Designing an antibody Fv against the dioxygenase domain of Sbal_3634

A loop glutamine is the most distinctive residue of this site, since both chains of the starting antibody reach it. Around it lie several glutamates, some short stretches of strand and a loop bearing a leucine. The target is the Fe2OG dioxygenase domain of the PKHD-type hydroxylase Sbal_3634 from Shewanella baltica. All structures and binding effects below are model predictions, so experiments might tell a different story.

Target sequence: QFYPPLFNRYQGGETFGYHIDNAIRSTPDGMIRTDLSATLFLSEPENYQGGELVIQDTYGQQSIKLSAGSLVLYPSSSLHQVTPVLSGERTAAFMWLQS

Starting Fv: VH: QVQLVQSGAEVKKPGASVKVSCKGSGYNYFAYTAHWVRQAPGQRLEWIGEIISEGGRTKYNQKFKGRVTLTVDISASTAYMELSSLRSEDTAVYYCARPSPTVPDLIWGQGTLVTVSS VL: DVVMTQSPLSLPVTPGEPASISCRSSQSLVNSNGNSRLNWYLQKPGQSPQLLIYGASNRASGVPDRFSGSGSGTDFTLKISRVEAEDVGVYYCMQTLKTKLTFGQGTKVEIK

Predicted structure:
Amino acid sequence: QFYPPLFNRYQGGETFGYHIDNAIRSTPDGMIRTDLSATLFLSEPENYQGGELVIQDTYGQQSIKLSAGSLVLYPSSSLHQVTPVLSGERTAAFMWLQS
Amino acid sequence: QVQLVQSGAEVKKPGASVKVSCKGSGYNYFAYTAHWVRQAPGQRLEWIGEIISEGGRTKYNQKFKGRVTLTVDISASTAYMELSSLRSEDTAVYYCARPSPTVPDLIWGQGTLVTVSS
Amino acid sequence: DVVMTQSPLSLPVTPGEPASISCRSSQSLVNSNGNSRLNWYLQKPGQSPQLLIYGASNRASGVPDRFSGSGSGTDFTLKISRVEAEDVGVYYCMQTLKTKLTFGQGTKVEIK
């Protein structure tokens, strides 16, 4: 089961600072436990500057900026951010999954 | 905490090539864009090109196309700019830059002076 | 490419007096949110450029109140209300609407 996808578009210096995702989310069909977070990249990396998905884990941090159509899964408990979008536009879909 | 450290100054003769390095530090590198910009004495900043480290995708200022090659060594967190067929007008300070992870700005290397003279 | 045009290209100033720098773009810099995507930089001698203003009018952290940016669309202005000796250098505008970043020609601000 998964939370319905949310779409977001970052531009103009927009960012989402370091956070962890909520462990439980409301849906139209009830509450779900979010074990995994997913980002589907919808913009090509050359179409925006900045806007990197940065995920911290036990062994360090990873900066992720993949081709449109790519999906990244990571634990919802992971500290992560989207760095400021300096120029262009970053579009992505966010999803949350119950294992 | 992200820092960009460039290789040292170079003196070259016309017709030679130069390769400037730009080493990034401050977090595990996976994907970023490296920009290259130059500034000739008394002149404005001039964009040379960019490379996305993952996949090696490049865009060049048309003025330099055919003479400039941008590359990245991901394992060394180092971007390179090679400029061939050097001319005296290529004398400039060459900068690398990347988007800041914390503000909507660029982080710049310290610059590398390349002098082209006979 | 978005062409950025600054004026004046040279601006001698007397300390304590105001200064004003104009930047014009070849196309509107307004994004889909209605915000103008224009940054101002100061490059002091021997240094890389430092951000002063982002988004046309927002001062970057640590930038003194004497610096202000204004304008929208294609016409932008950086003002220094009272120039100080430390403000000398070359000022650049840079558009951040299009992915390919482009700069103006630079305005050299110098004392006297």

Numbering runs sequentially along each chain, without an antibody scheme. Each variant is made from, and compared with, the best design so far, called the incumbent.

Light-chain Arg37Leu replaces a CDR-L1 arginine that lies against target Gly12 and hydrogen-bonds to its backbone. The change is predicted to be neutral and is not kept. Leucine only grazes Gly12, suggesting that the hydrogen bond is dispensable.

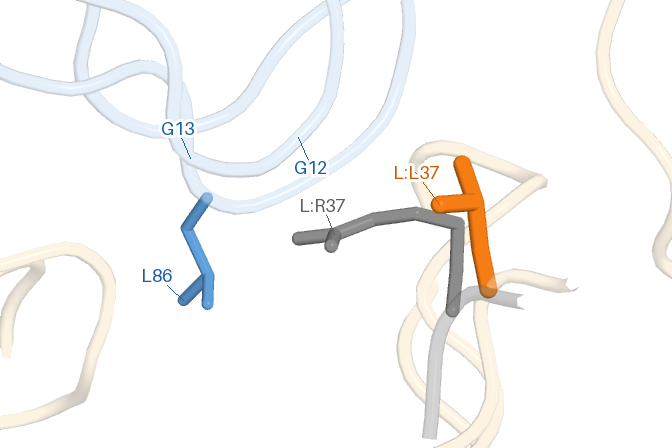
Light-chain Arg37Leu, with the old side chain in gray, the new one in orange and target Gly12, Gly13 and Leu86 in blue. These views use one predicted model apiece and draw its polar contacts as dashes; some don't hold up in repeat predictions, and the text doesn't count them.

Heavy-chain His35Leu removes a CDR-H1 hydrogen bond to that loop glutamine, target Gln49. The modelled interaction gets stronger, and this becomes the incumbent. Leucine just brushes Gln49, while light-chain Arg37 and Thr96 gain bonds to the target backbone at Val85 and Leu86, respectively. Gln49 already has a polar partner in heavy-chain Glu50, so a nonpolar neighbour may suit it better.

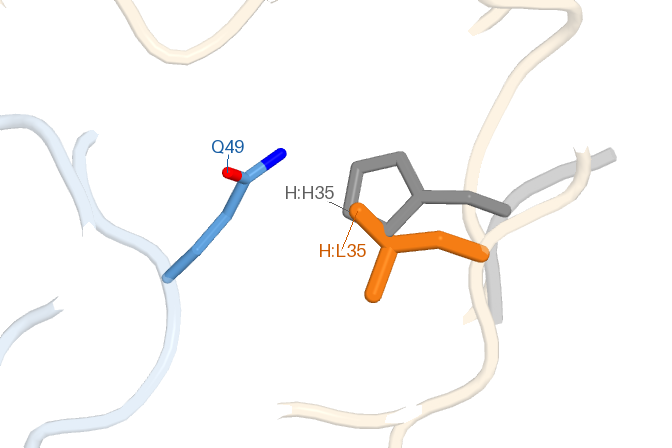
Heavy-chain His35Leu beside target Gln49.

Heavy-chain Tyr29Leu/Pro101Leu/Leu106Ile alters a tyrosine with no lasting contact, a proline skimming target Gln81, Thr83 and Pro84, and a leucine resting on target Leu86. The calculation disfavors the set. The new Leu101 meets target Thr83 and Ile106 still meets Leu86, but hydrogen bonds are lost elsewhere on both chains. No single change can be blamed.

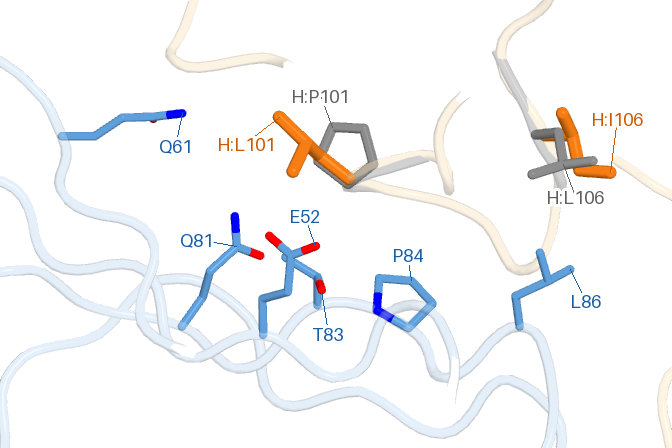
Heavy-chain Pro101Leu/Leu106Ile with target Gln81, Thr83, Pro84 and Leu86.

Heavy-chain Glu54Ile replaces a CDR-H2 glutamate in faint contact with target Lys65 and Leu66. It is expected to reduce affinity. Isoleucine finds no stable partner, and heavy-chain Arg57 and Lys59 lose hydrogen bonds to target Ser67 and Glu46. The glutamate may help position these basic neighbours.

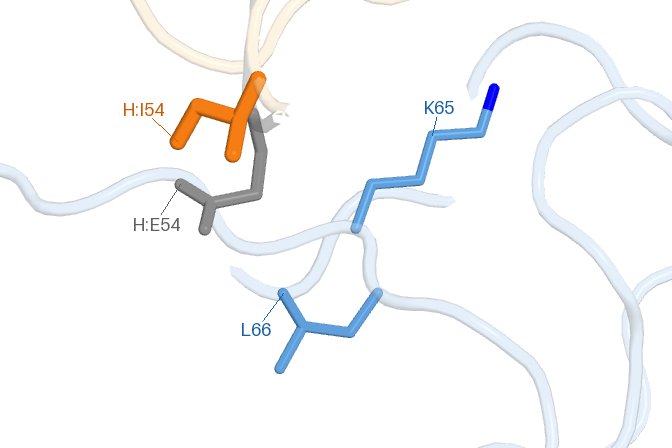
Heavy-chain Glu54Ile near target Lys65 and Leu66.

Heavy-chain Tyr29Ser/Ile52Val comes together with light-chain Arg37Lys. The tyrosine has no regular partner, the isoleucine touches target Pro45, and the arginine bonds to the target backbone at Gly12, Val85 and Leu86. The variant is slightly favored by the calculation, and all three changes carry forward. Valine contacts target Pro45 and Glu46, lysine bonds to the backbone of target Gln11 and Leu86, and serine stays unengaged. The small gain belongs to the set as a whole.

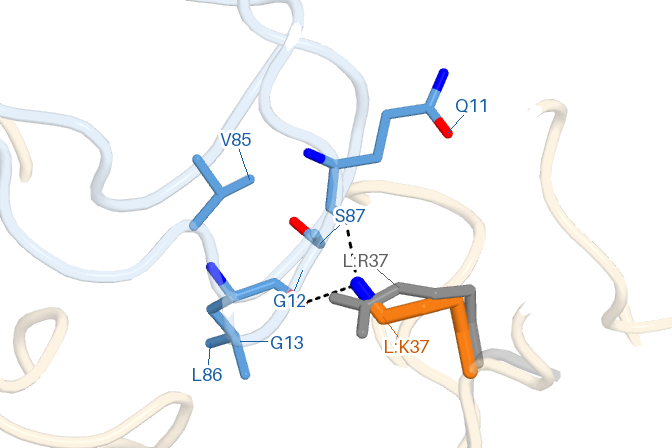
Light-chain Arg37Lys with target Gln11, Gly12, Val85 and Leu86.

Heavy-chain Leu35Gln puts an amide where leucine brushes target Gln49. The modelled interaction gets much weaker. The new glutamine hydrogen-bonds to Gln49, but heavy-chain Glu50 loses its own bond there. Since leucine also outperforms histidine, this position seems to prefer a nonpolar side chain to an additional hydrogen-bonding one.

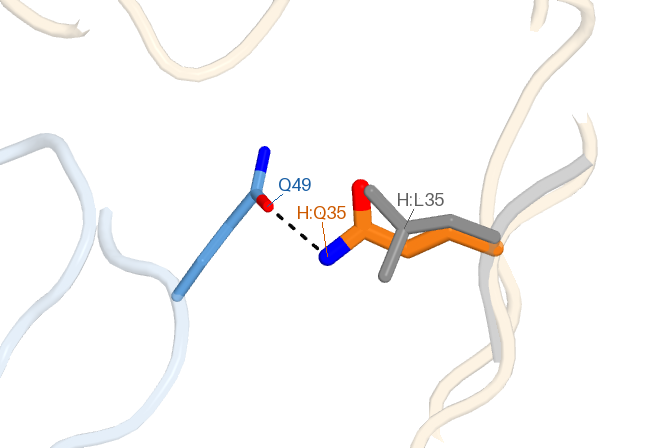
Heavy-chain Leu35Gln beside target Gln49.

Light-chain Asn31Tyr enlarges a residue that hydrogen-bonds to target Gln11. This is predicted to be deleterious. Tyrosine spreads over target Arg9, Gln11 and Glu89 and bonds to Glu89, but heavy-chain Arg57 and Lys59 lose packing against target Glu46. Bulk at one edge may shift the Fv at the other.

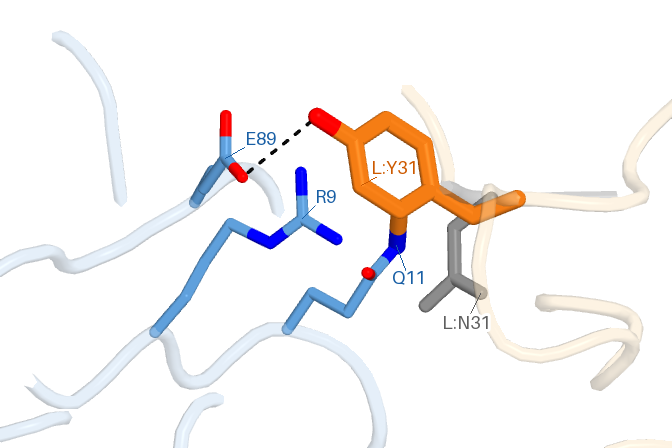
Light-chain Asn31Tyr with target Arg9, Gln11 and Glu89.

Heavy-chain Tyr27Leu is combined with light-chain Ser32Glu/Lys37Ser. The tyrosine has no consistent contact, the serine bonds to target Gln11, and the lysine links the target backbone at Gln11 and Leu86. The combination is expected to reduce affinity. The glutamate lies against target Arg9 and Gln11, while light-chain Ser37 falls out of contact. That lost reach is a plausible cause, though it is not isolated here.

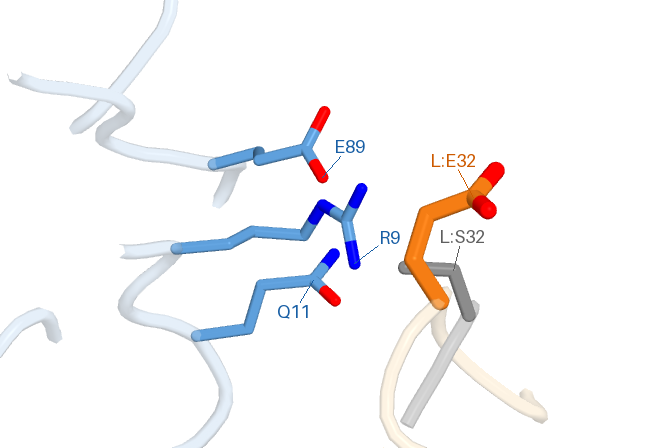
Light-chain Ser32Glu with target Arg9, Gln11 and Glu89.

Heavy-chain Tyr32Phe removes the hydroxyl from a CDR-H1 ring with no settled target contact. The modelled interaction is about unchanged, so the incumbent stays. Phenylalanine only skims target Glu52, and the hydroxyl appears to matter little.

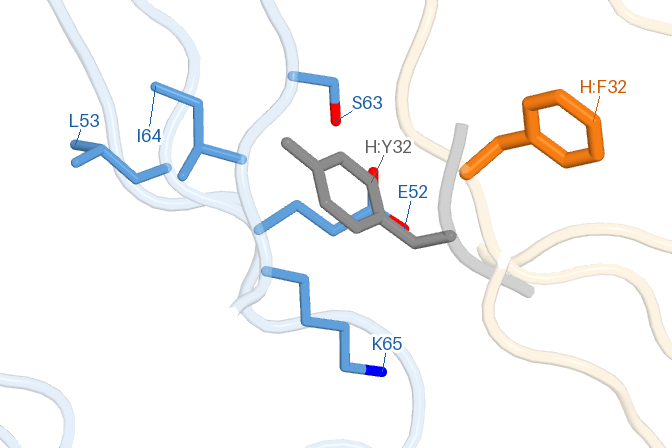
Heavy-chain Tyr32Phe near target Glu52, Ser63 and Lys65.

Light-chain Thr99Asn alters a CDR-L3 residue nestled among target Asn47, Tyr48, Gln49 and Ser87, with its backbone bonded to Gln49. The calculation strongly disfavors it. The Fv can no longer be placed reliably, so new contacts cannot be read. Threonine's compact, branched shape probably fits between these target loops in a way that asparagine does not.

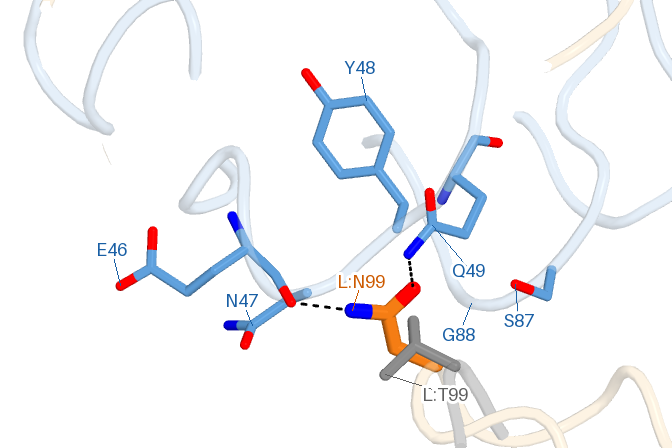
Light-chain Thr99Asn with target Asn47, Tyr48, Gln49 and Ser87.

Light-chain Thr96Leu replaces a threonine that touches target Leu86 and bonds to its backbone. The modelled interaction gets weaker. Leucine contacts target Leu86 and Ser87 but has no hydroxyl for the bond, and extra hydrophobic bulk apparently does not compensate.

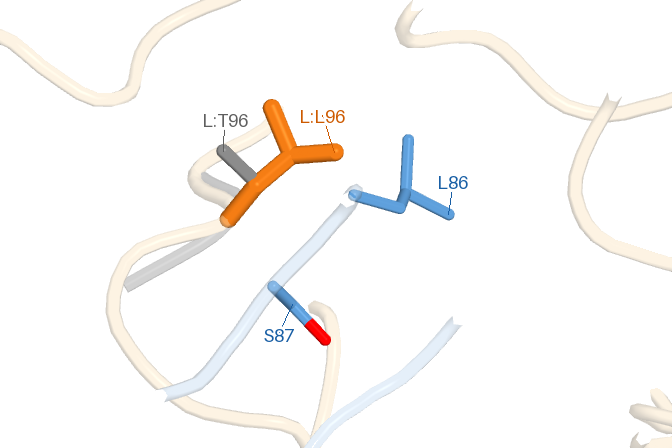
Light-chain Thr96Leu beside target Leu86 and Ser87.

Light-chain Lys37Gly removes the side chain that spans target Gln11, Gly12 and Leu86. It is predicted to be deleterious. Glycine holds none of those contacts. Because leucine is tolerated in place of arginine earlier, the position may need a sizeable side chain more than a charge, and glycine could also loosen the loop.

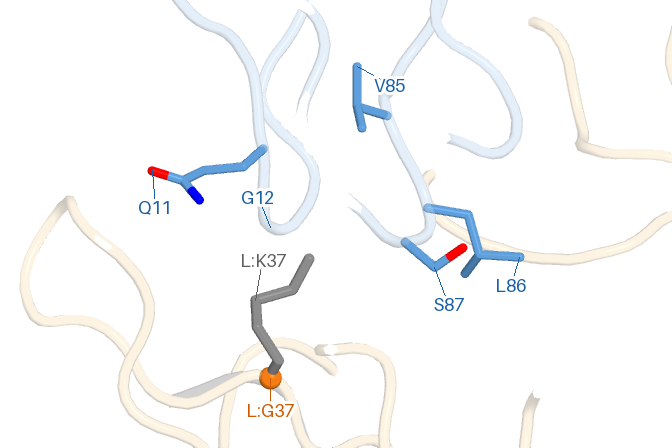
Light-chain Lys37Gly with target Gln11, Gly12 and Leu86.

Heavy-chain Tyr32Phe/Glu54Asp/Arg57Lys changes the unengaged tyrosine, a glutamate now against target Leu66, and an arginine that forms salt bridges with target Glu44 and Glu46 and bonds to Ser67. The variant is disfavored by the calculation. Phenylalanine stays unengaged and aspartate keeps the Leu66 contact, but lysine loses the Glu46 bridge and the Ser67 bond. Arginine's broad guanidinium group may serve this acidic patch better, although the changes are not separated.

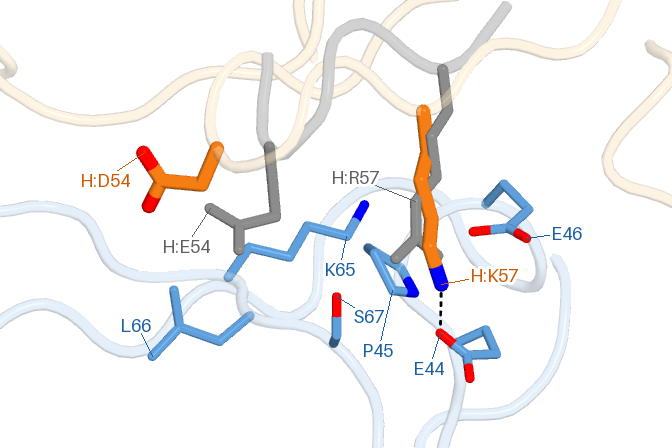
Heavy-chain Glu54Asp/Arg57Lys with target Glu44, Glu46, Leu66 and Ser67.

Heavy-chain Tyr27Ser/Glu54Gln/Pro104Tyr replaces a tyrosine without a stable partner, the glutamate on target Leu66, and a CDR-H3 proline against target Gly13 and Pro84. Affinity is expected to fall. The serine makes no lasting contact, the glutamine bonds to the backbone of target Ser63, and the new tyrosine covers target Glu14, Pro84 and Val85. Packing against target Glu46 is lost, so the new contacts may come at the expense of the existing fit.

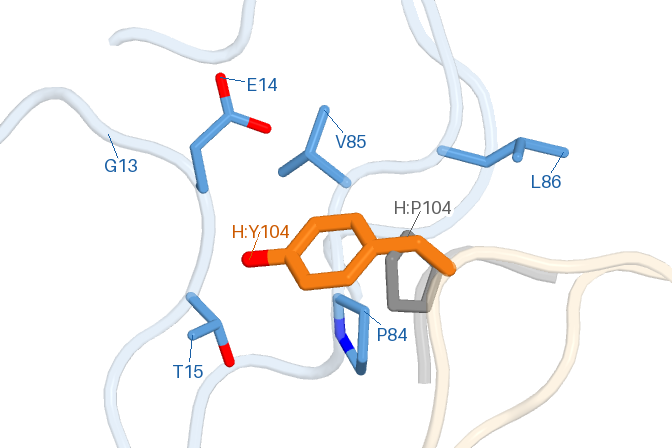
Heavy-chain Pro104Tyr with target Gly13, Glu14, Pro84 and Val85.

Heavy-chain Asn28Ser/Ala31Gln/Glu50Asn changes two residues that skim the target around Ser63, plus the glutamate bonded to target Gln49. The set is predicted to be neutral and is not kept. Serine remains peripheral, glutamine lies along target Ser63 to Lys65, and asparagine keeps the Gln49 bond while reaching the backbone of target Glu46. Losses elsewhere may offset these additions.

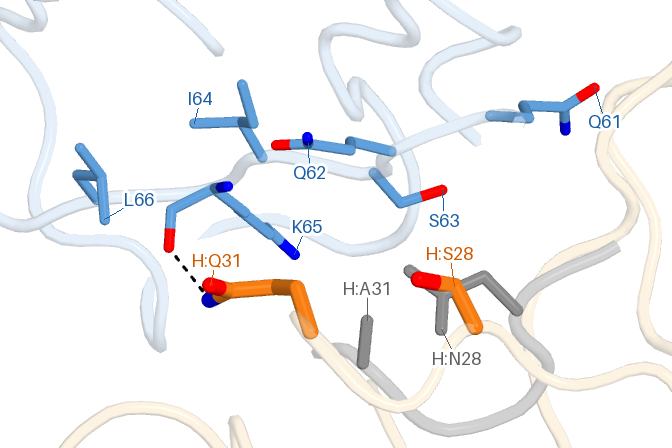
Heavy-chain Asn28Ser/Ala31Gln along target Gln61 to Leu66.

Heavy-chain Tyr27Val shrinks a residue with no persistent target contact. The calculation is indifferent, and tyrosine stays. Valine is likewise unengaged, which suggests that the ring contributes little in this incumbent.

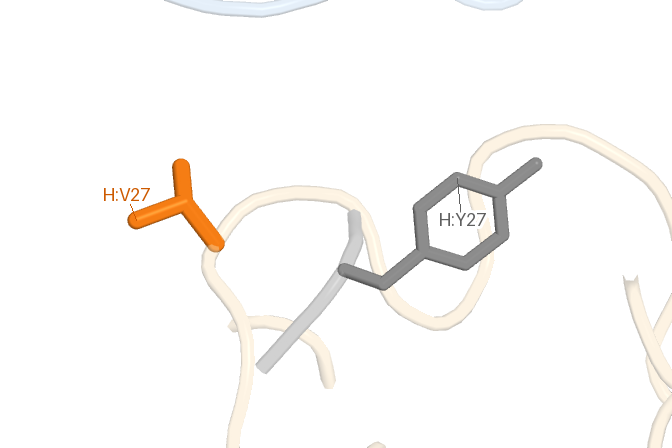
Heavy-chain Tyr27Val, with the old binder laid onto the new pose and no target residue close enough to draw.

Heavy-chain Tyr32Ser shrinks another ring that lacks a steady partner. It is expected to enhance affinity and becomes the incumbent. Serine hydrogen-bonds to target Glu52 and sits against both Glu52 and Lys65. Given that phenylalanine makes no difference, the likely advantage is a small polar group fitting where neither ring engages well.

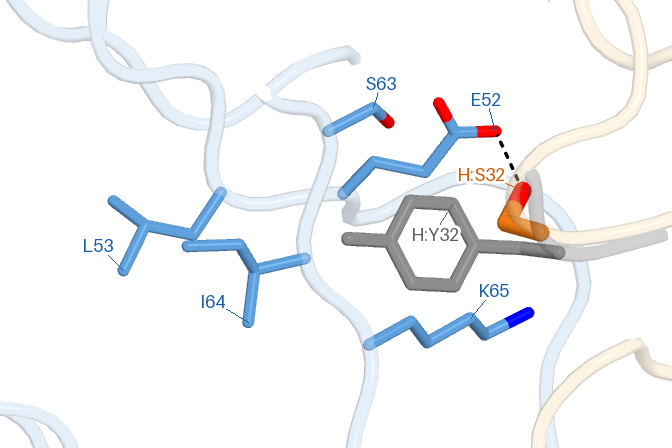
Heavy-chain Tyr32Ser near target Glu52, Ser63 and Lys65.

Light-chain Ser32Glu, now on its own, replaces a serine that in this incumbent bonds to target Glu89. Predicted affinity is about the same, and the change is not kept. Glutamate forms a salt bridge with target Arg9 and bonds to Gln11, but also sits near the negative Glu89. Attraction and repulsion may roughly cancel.

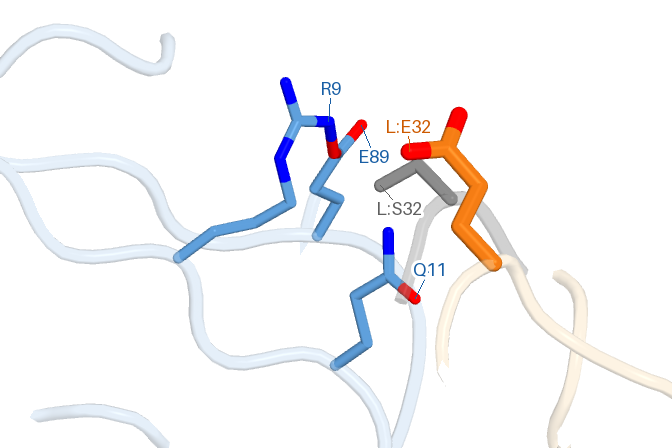
Light-chain Ser32Glu among target Arg9, Gln11 and Glu89.

Heavy-chain Pro101Ile is combined with light-chain Asn35Lys/Leu101Lys. The old residues make only glancing contacts: the proline with target Gln81, Thr83 and Pro84, the asparagine with target Glu14, and the leucine with target Gln49, Leu86 and Ser87. The variant is predicted to be strongly deleterious. No trustworthy arrangement of the complex emerges, so contacts cannot explain the result. A charge at light-chain 101, near where the two antibody chains meet, is one untested possibility.

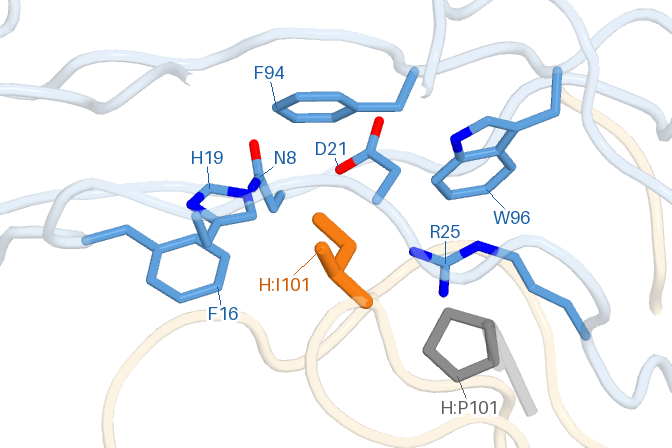
Heavy-chain Pro101Ile, with the old binder laid onto the new pose and target Phe16, His19, Asp21, Phe94 and Trp96 drawn.

The best design overall carries heavy-chain Tyr29Ser/Tyr32Ser/His35Leu/Ile52Val and light-chain Arg37Lys. Its modelled interaction is much stronger than that of the starting Fv, and its interface is predicted with moderate confidence.

Final Fv: VH: QVQLVQSGAEVKKPGASVKVSCKGSGYNSFASTALWVRQAPGQRLEWIGEIVSEGGRTKYNQKFKGRVTLTVDISASTAYMELSSLRSEDTAVYYCARPSPTVPDLIWGQGTLVTVSS VL: DVVMTQSPLSLPVTPGEPASISCRSSQSLVNSNGNSKLNWYLQKPGQSPQLLIYGASNRASGVPDRFSGSGSGTDFTLKISRVEAEDVGVYYCMQTLKTKLTFGQGTKVEIK

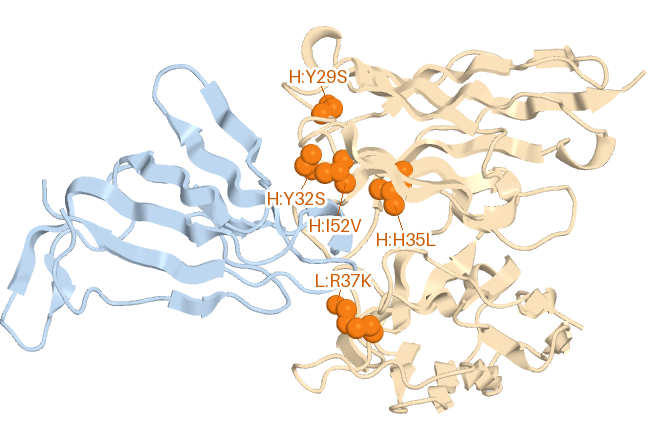
The final complex, with the target in pale blue, the binder in pale orange and side chains that differ from the start as orange spheres.

Around target Gln49, the predictions favor a nonpolar leucine at heavy-chain 35, a hydrogen-bonding partner at heavy-chain 50 and threonine at light-chain 99, with heavy-chain Pro99 alongside. Beside target Glu52 and Lys65, they favor a small polar serine at heavy-chain 32. Heavy-chain Arg98 also bridges to Glu52, although some neutral variants lose that bridge. Target Glu44 to Glu46 is met by heavy-chain Val52, Arg57 and Lys59, and every variant that replaces nearby heavy-chain Glu54 is disfavored.

On the target's Leu86 loop, the favored design uses hydrophobic contact from heavy-chain Pro104 and Leu106, a hydroxyl from light-chain Thr96 and a backbone bond from light-chain Leu97. Light-chain 37 appears to need a reasonably long side chain. The predictions argue against an amide at heavy-chain 35 or light-chain 99, added bulk at light-chain 31 or 96, and glycine at light-chain 37. Extra local contact is a poor guide on this target, because it often comes with losses elsewhere in the modelled interface.